# Minibinder changes at the strand surface of a DUF1102 protein

A phenylalanine on a β-strand, with glutamates close by, marks the binding site on this DUF1102 domain-containing protein from *Halapricum desulfuricans*. The binder is an 81-residue helical miniprotein. All structures and binding outcomes here come from computation, not experiment.

Target sequence: MYRERTATRRTVLGAVGAATVAGTSGCTDILGGGEPVTVRWTLEEVGSDEPLTDGREQELDPGSYFSDGFEIVETTEVAYSIEVLEGPNVNVFVLDERNQDAFDDDEEFTAIEESISIGVSFTEHPGIELDPGTYALIILNGDGEPENA

Starting binder sequence: SIEELVNAKGPEEMSDEELIYLIKAAVERAKYLYKQGRPEDEEEIERLFSVARRGHRELYRRHKDTEAYKNGEGSNIDKLQ

Co-folded model of the target and the binder:
Amino acid sequence: MYRERTATRRTVLGAVGAATVAGTSGCTDILGGGEPVTVRWTLEEVGSDEPLTDGREQELDPGSYFSDGFEIVETTEVAYSIEVLEGPNVNVFVLDERNQDAFDDDEEFTAIEESISIGVSFTEHPGIELDPGTYALIILNGDGEPENA
Amino acid sequence: SIEELVNAKGPEEMSDEELIYLIKAAVERAKYLYKQGRPEDEEEIERLFSVARRGHRELYRRHKDTEAYKNGEGSNIDKLQ
């Protein structure tokens, strides 16, 4: 089966903001219902003044997603906030390394349960406990959801 | 209004209904200002989102042990009322 996805490979172009390549390619239905979105976001360790990742104005074409990876070296809580400035609602979740691969390959995936926000225009997740490991924050302008949503 | 609530009391003193109104109103106002594209509004946009975040944190504090929070639904303001 050789099926092209509309929201893939963002991490190949860079850690942050490489979301524009999947816009209209292979997405004929999006022309009727898809719109670009502009989001503002912050992810930080609780108690830290420095974000793990943030963006003030990230534009996502229909079907595309933002992905930014980060490392947790000791069990801690992280918090994120998402604000849609313009455009449709988004899906937001945190993936561990295994599920990042599944997500990128258009396979079924699960997300960190406390991190899941489906169809949101504004949300605040103030306490997501993460064990040591490699993770990514995903902001998706599209319909994809983790299995455990 | 947003200002009437914020000036009258802190989020800890607001009812759930007041917090939901405050968060939704602040977000709607911030999005409206963003759409106008005026640089002088950036500080107000930030303030409005800060108001919304503080209100949302208080709702989280109140409800974090409920079934809704355990499934992530309690953090989604669009699903509240």

That phenylalanine, target F122, meets binder helices 2 and 3 and a loop near the binder's C-terminus. Each step changes the parent, meaning the best design so far, and is compared with it.

## Helices 2 and 3 across the target strands

Step 1, E42D/F49M, makes predicted binding much weaker. In the parent, binder E42 only grazes target R40, while binder F49 rests on target E83 and L85. The variant cannot be placed reliably on the target. Losing the flat ring may matter more than shortening a marginal acid, but the changes are not separated.

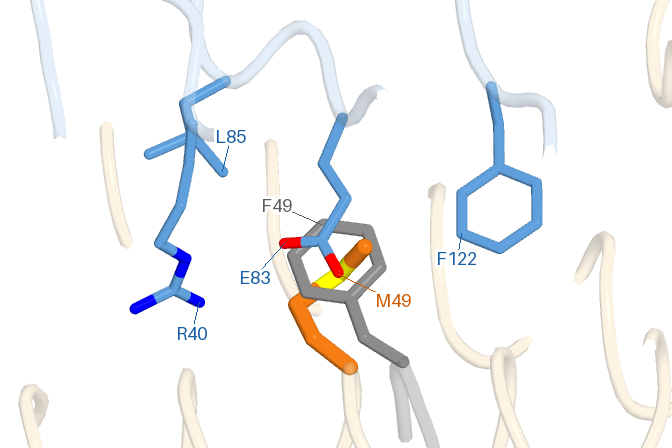
F49M near target R40, E83, L85 and F122, with the old side chain gray, the new one orange and target residues blue. Throughout, dashed lines are the polar contacts of just the one model drawn; only those that persist from model to model count as bonds in the text.

In step 2, Y34R scores far below the parent. Binder Y34, on helix 2, hydrogen-bonds to target E57 and lies against E57, L85 and E86. Arginine might pair with these acids, yet no reliable complex emerges, suggesting that charge cannot replace the ring's fit.

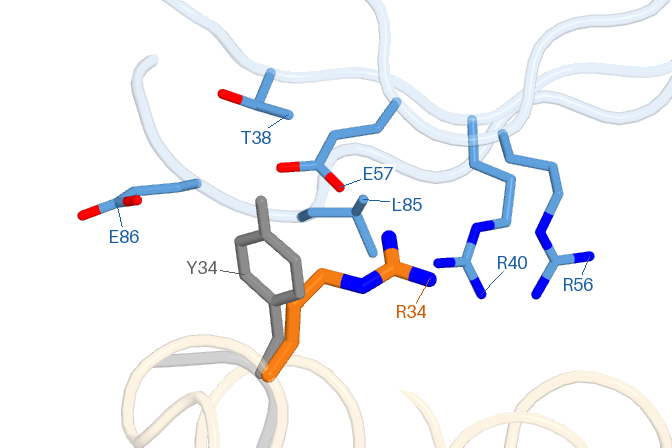
Y34R laid onto the parent's pose, near target E57, L85 and E86.

Step 3 makes A52L/H56K, and the predicted effect is strongly negative. Both helix 3 residues touch target F122 in the parent, and H56 also meets target E124. The variant's placement is uncertain. Leucine may crowd the ring, or lysine's charge may suit it poorly.

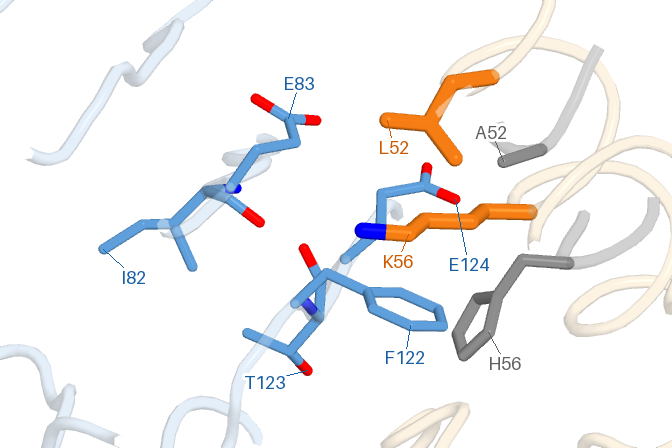
A52L and H56K around target E83, F122 and E124.

With E46R in step 4, predicted affinity is lower. Binder E46, on helix 3, forms a salt bridge with target R40. Reversing the charge probably turns attraction into repulsion, although there is no dependable pose to confirm this.

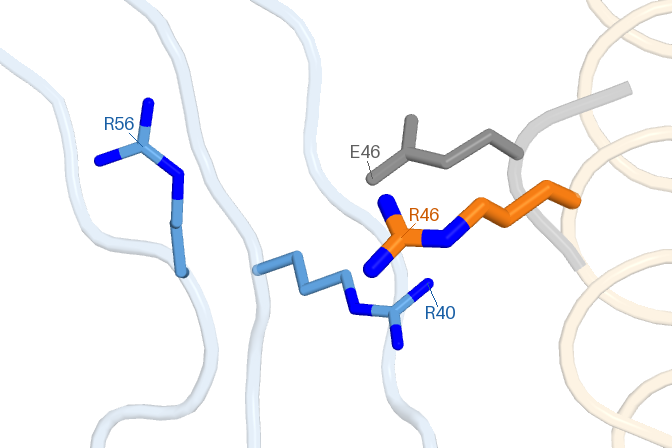
E46R beside target R40 and R56.

Step 5, A52L/R57Q, is predicted to be highly damaging. Besides enlarging the alanine next to target F122, it removes the charge that binder R57 uses to pair with target E124. Either change could account for the ill-defined complex.

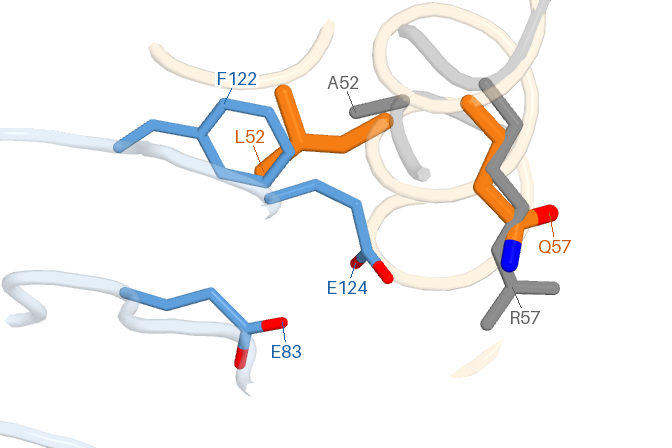
A52L and R57Q laid onto the parent's pose, near target E83, F122 and E124.

Predicted binding is much weaker with R53N in step 6. Binder R53, on helix 3, forms a salt bridge with target E83 and lies along target F122 and E124. Short, neutral asparagine offers neither the reach nor the charge, which may be why the binder finds no clear placement.

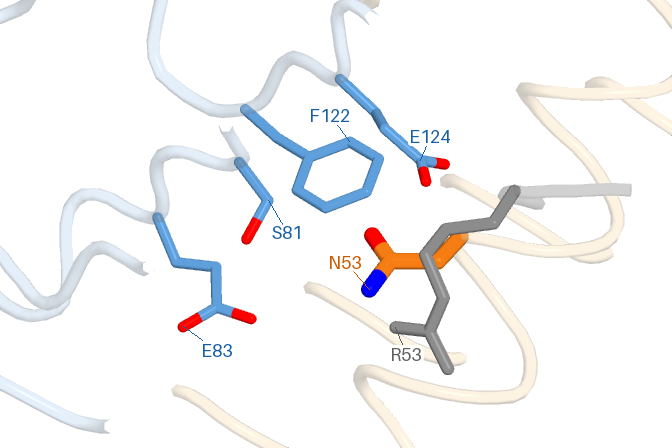
R53N among target S81, E83, F122 and E124.

Step 7, F49Y/R53E, also scores far below the parent, with no trustworthy pose. Binder position 49 gains a hydroxyl near target E83 and L85, and position 53 becomes acidic between target E83 and E124. Repulsion is a plausible cause, but the tyrosine's own effect is unknown.

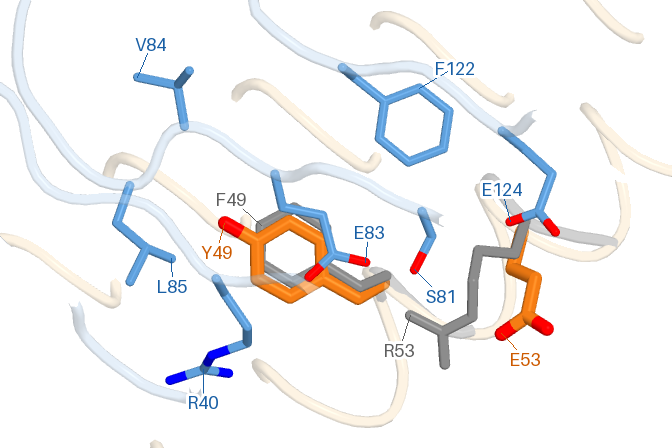
F49Y and R53E laid onto the parent's pose, near target E83, L85, F122 and E124.

For V27M in step 8, the predicted effect is negative. Binder V27, on helix 2, touches target F122. Methionine keeps that contact and also reaches target E83, so the contacts alone do not explain the decline. The space may favor a compact side chain.

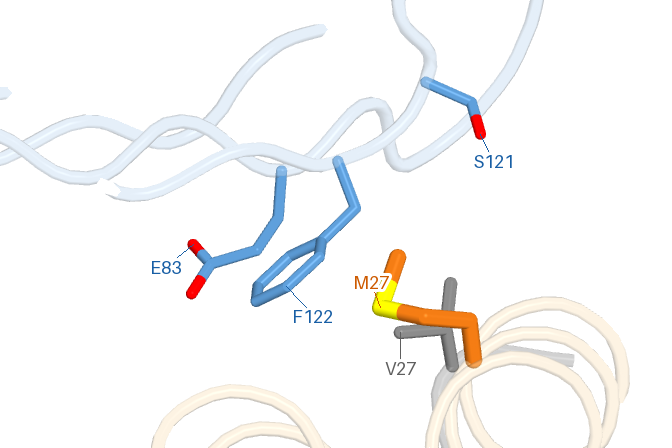
V27M near target E83, S121 and F122.

Step 9 makes F49T, and predicted affinity is much lower. Threonine is small and partly polar, so it probably cannot cover target E83 and L85 as the binder's phenylalanine does. The binding mode becomes uncertain, this time from a change at position 49 alone.

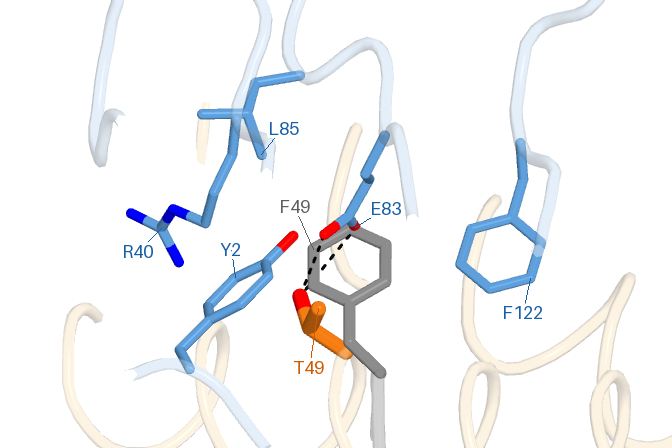
F49T near target R40, E83, L85 and F122.

Y34L, in step 10, is predicted to be severely damaging. Leucine could still offer nonpolar surface to target L85, but it cannot hydrogen-bond to target E57, and no convincing pose results. Together with Y34R, this suggests that the position benefits from tyrosine's combination of ring and hydroxyl.

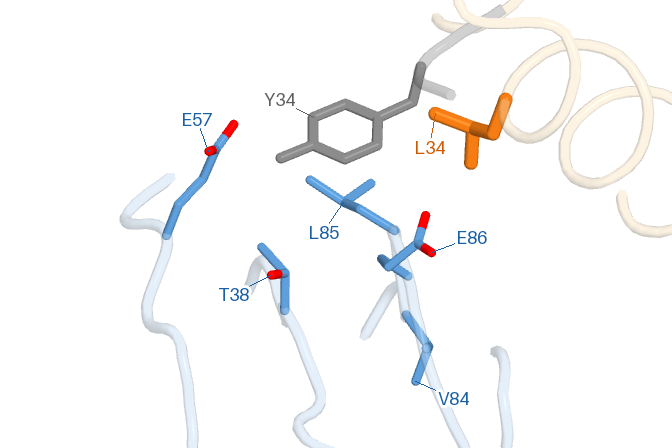
Y34L near target E57, L85 and E86.

In step 11, E42Q/E46K scores below the parent. Both binder acids near target R40 disappear, and a positive charge replaces its salt-bridge partner. The pose is unresolved, but the result agrees with E46R in suggesting a preference for negative charge here.

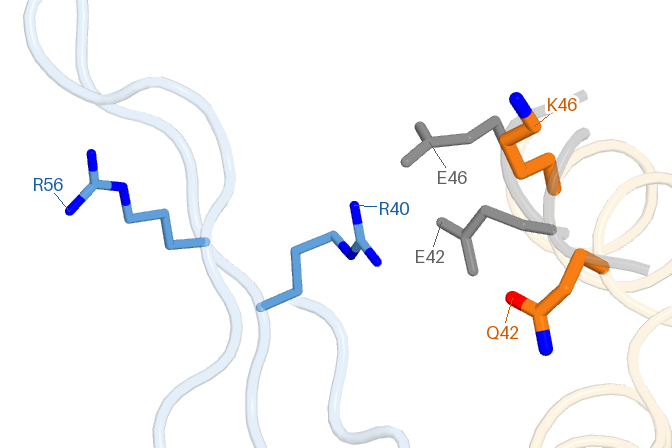
E42Q and E46K beside target R40 and R56.

Step 12, A52Y, gives much weaker predicted binding and no reliable complex. The binder's alanine sits directly against target F122, where a second ring probably has no room. Crowding would also fit both variants containing A52L. The starting design is still the parent.

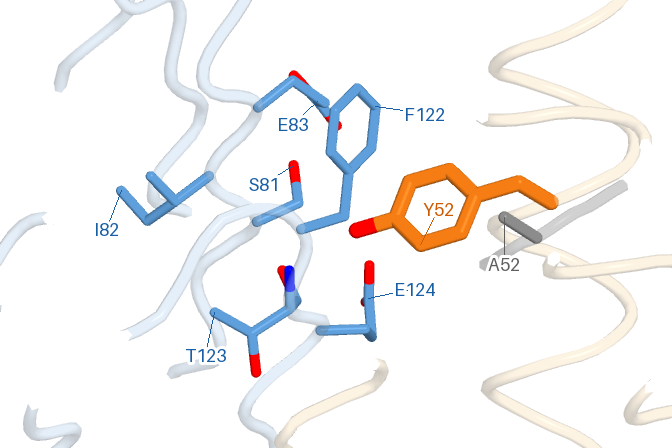
A52Y near target E83, F122 and E124.

## The C-terminal loop and the adjoining part of helix 3

Step 13, H56M/G74Q, is predicted to be advantageous. Binder M56 touches target F122 and E124, as histidine did, with a flexible, nonpolar side chain. In the loop, Q74 reaches target E114 and H125, whereas glycine had no consistent partner.

The binder also shifts. Its D78 takes up contact with target V120 as N76 lets go, and its S75 loses both a backbone hydrogen bond to target T123 and contact with target H125. Neither change can be credited alone, and both carry forward in the new parent.

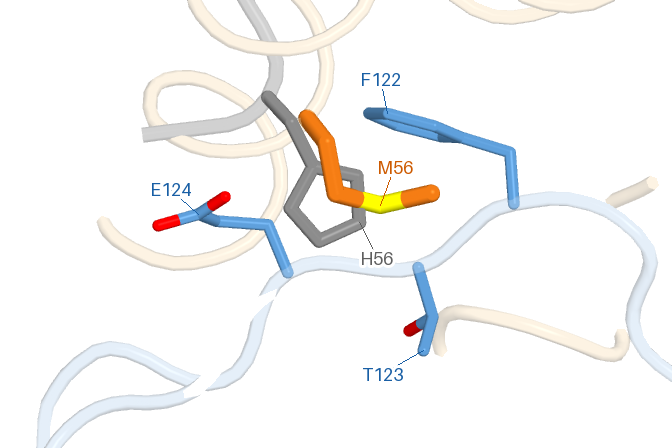
H56M beside target F122, T123 and E124.

With S75L in step 14, predicted affinity is much higher. The parent's S75 only brushes target I116. Leucine lies against target H125, and the backbone hydrogen bond to target T123 returns. Since serine could make that bond in the starting design, the larger side chain probably helps by holding the loop in place.

The pose moves again. Binder E42 gains a salt bridge with target R40, binder R57 reaches target P126, and binder N76 hydrogen-bonds to the backbone of target G119. Binder K31 loses its contacts with target V84, L85 and G87. The gain may therefore reflect reseating of the whole interface. This variant becomes the parent.

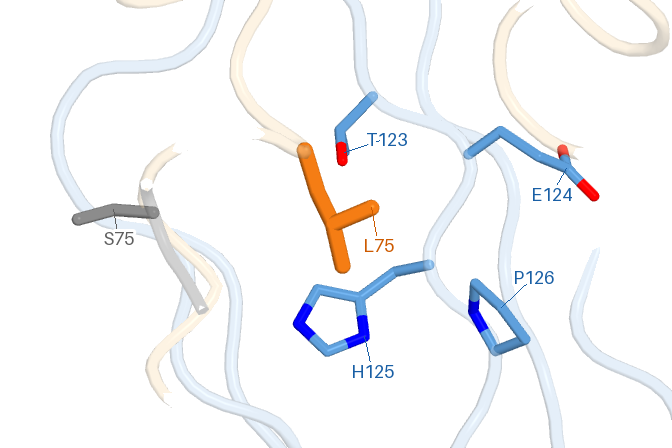
S75L near target T123, E124, H125 and P126, with the previous binder laid onto the new pose.

Step 15, G72Q, has a negative predicted effect. Glycine in the binder loop just skims target H125, and glutamine makes only faint contacts with target E113, E114, I116 and H125. These do not explain the result, though the loop may need glycine's backbone freedom.

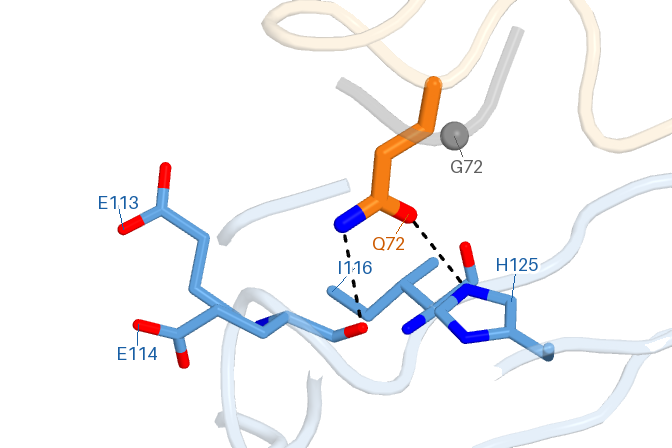
G72Q near target E113, E114, I116 and H125.

## Helix contacts around target E124 and F122

In step 16, R57I scores far below the parent. Binder R57 forms a salt bridge with target E124 and lies against E124 and P126, while isoleucine keeps only nonionic contact with E124. Elsewhere, binder Y34 gains contact with target E86, but binder E42 loses its salt bridge with target R40. The charge at position 57 appears important, consistent with the earlier variant containing R57Q.

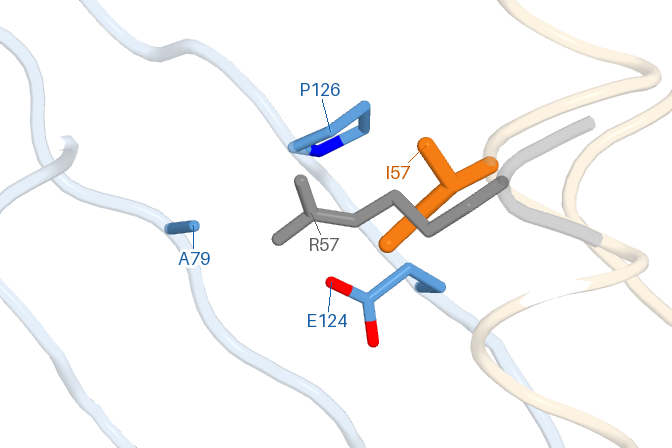
R57I near target A79, E124 and P126.

Predicted binding is weaker with V27I in step 17. Isoleucine still touches target F122, but binder I23 loses contact with that ring, and binder I77 loses its backbone hydrogen bond to the same residue. As with methionine, extra bulk may disturb a close fit.

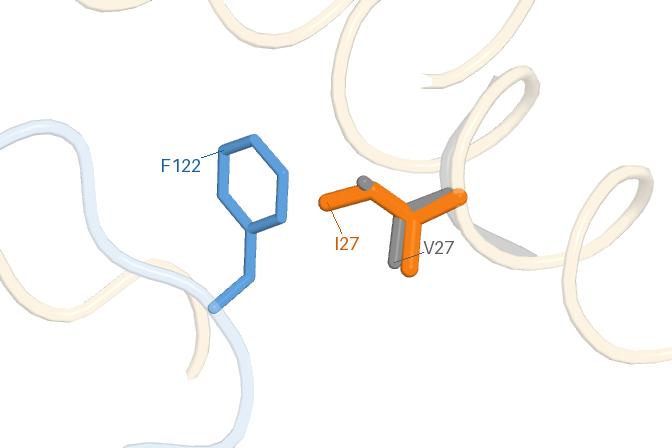
V27I against target F122.

## The resulting interface

The best design is the step 14 variant, H56M/G74Q/S75L. Its predicted binding is much stronger than that of the start, and its interface is modelled with confidence.

Final binder sequence: SIEELVNAKGPEEMSDEELIYLIKAAVERAKYLYKQGRPEDEEEIERLFSVARRGMRELYRRHKDTEAYKNGEQLNIDKLQ

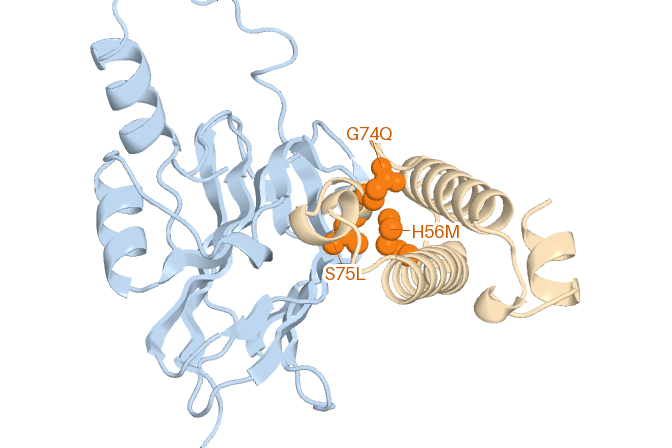
The final complex, with the target pale blue, the binder pale orange and side chains that differ from the start as orange spheres.

The predictions favor a close enclosure of target F122 by binder I23, V27, F49, A52, R53, M56 and I77. Positions 27 and 52 do best with compact side chains, while methionine at 56 is supported only together with Q74. Aromatic residues are preferred near target L85: phenylalanine at binder position 49, and tyrosine at 34, which also hydrogen-bonds to target E57.

Around this core, the predictions favor complementary charge. Binder R53 and R57 pair with target E83 and E124. Binder E42 and E46 pair with target R40, and E42 also with target R56, although E46 sits close to the like-charged target E83. In the loop, the favored arrangement has leucine at 75 against target H125, glycine at 72, and backbone hydrogen bonds from binder L75 and I77 to target T123 and F122.

The changes to avoid, by these predictions, are added bulk at binder positions 27 and 52, loss of the rings at 34 and 49, positive charge at 46, and removal of the arginines at 53 and 57.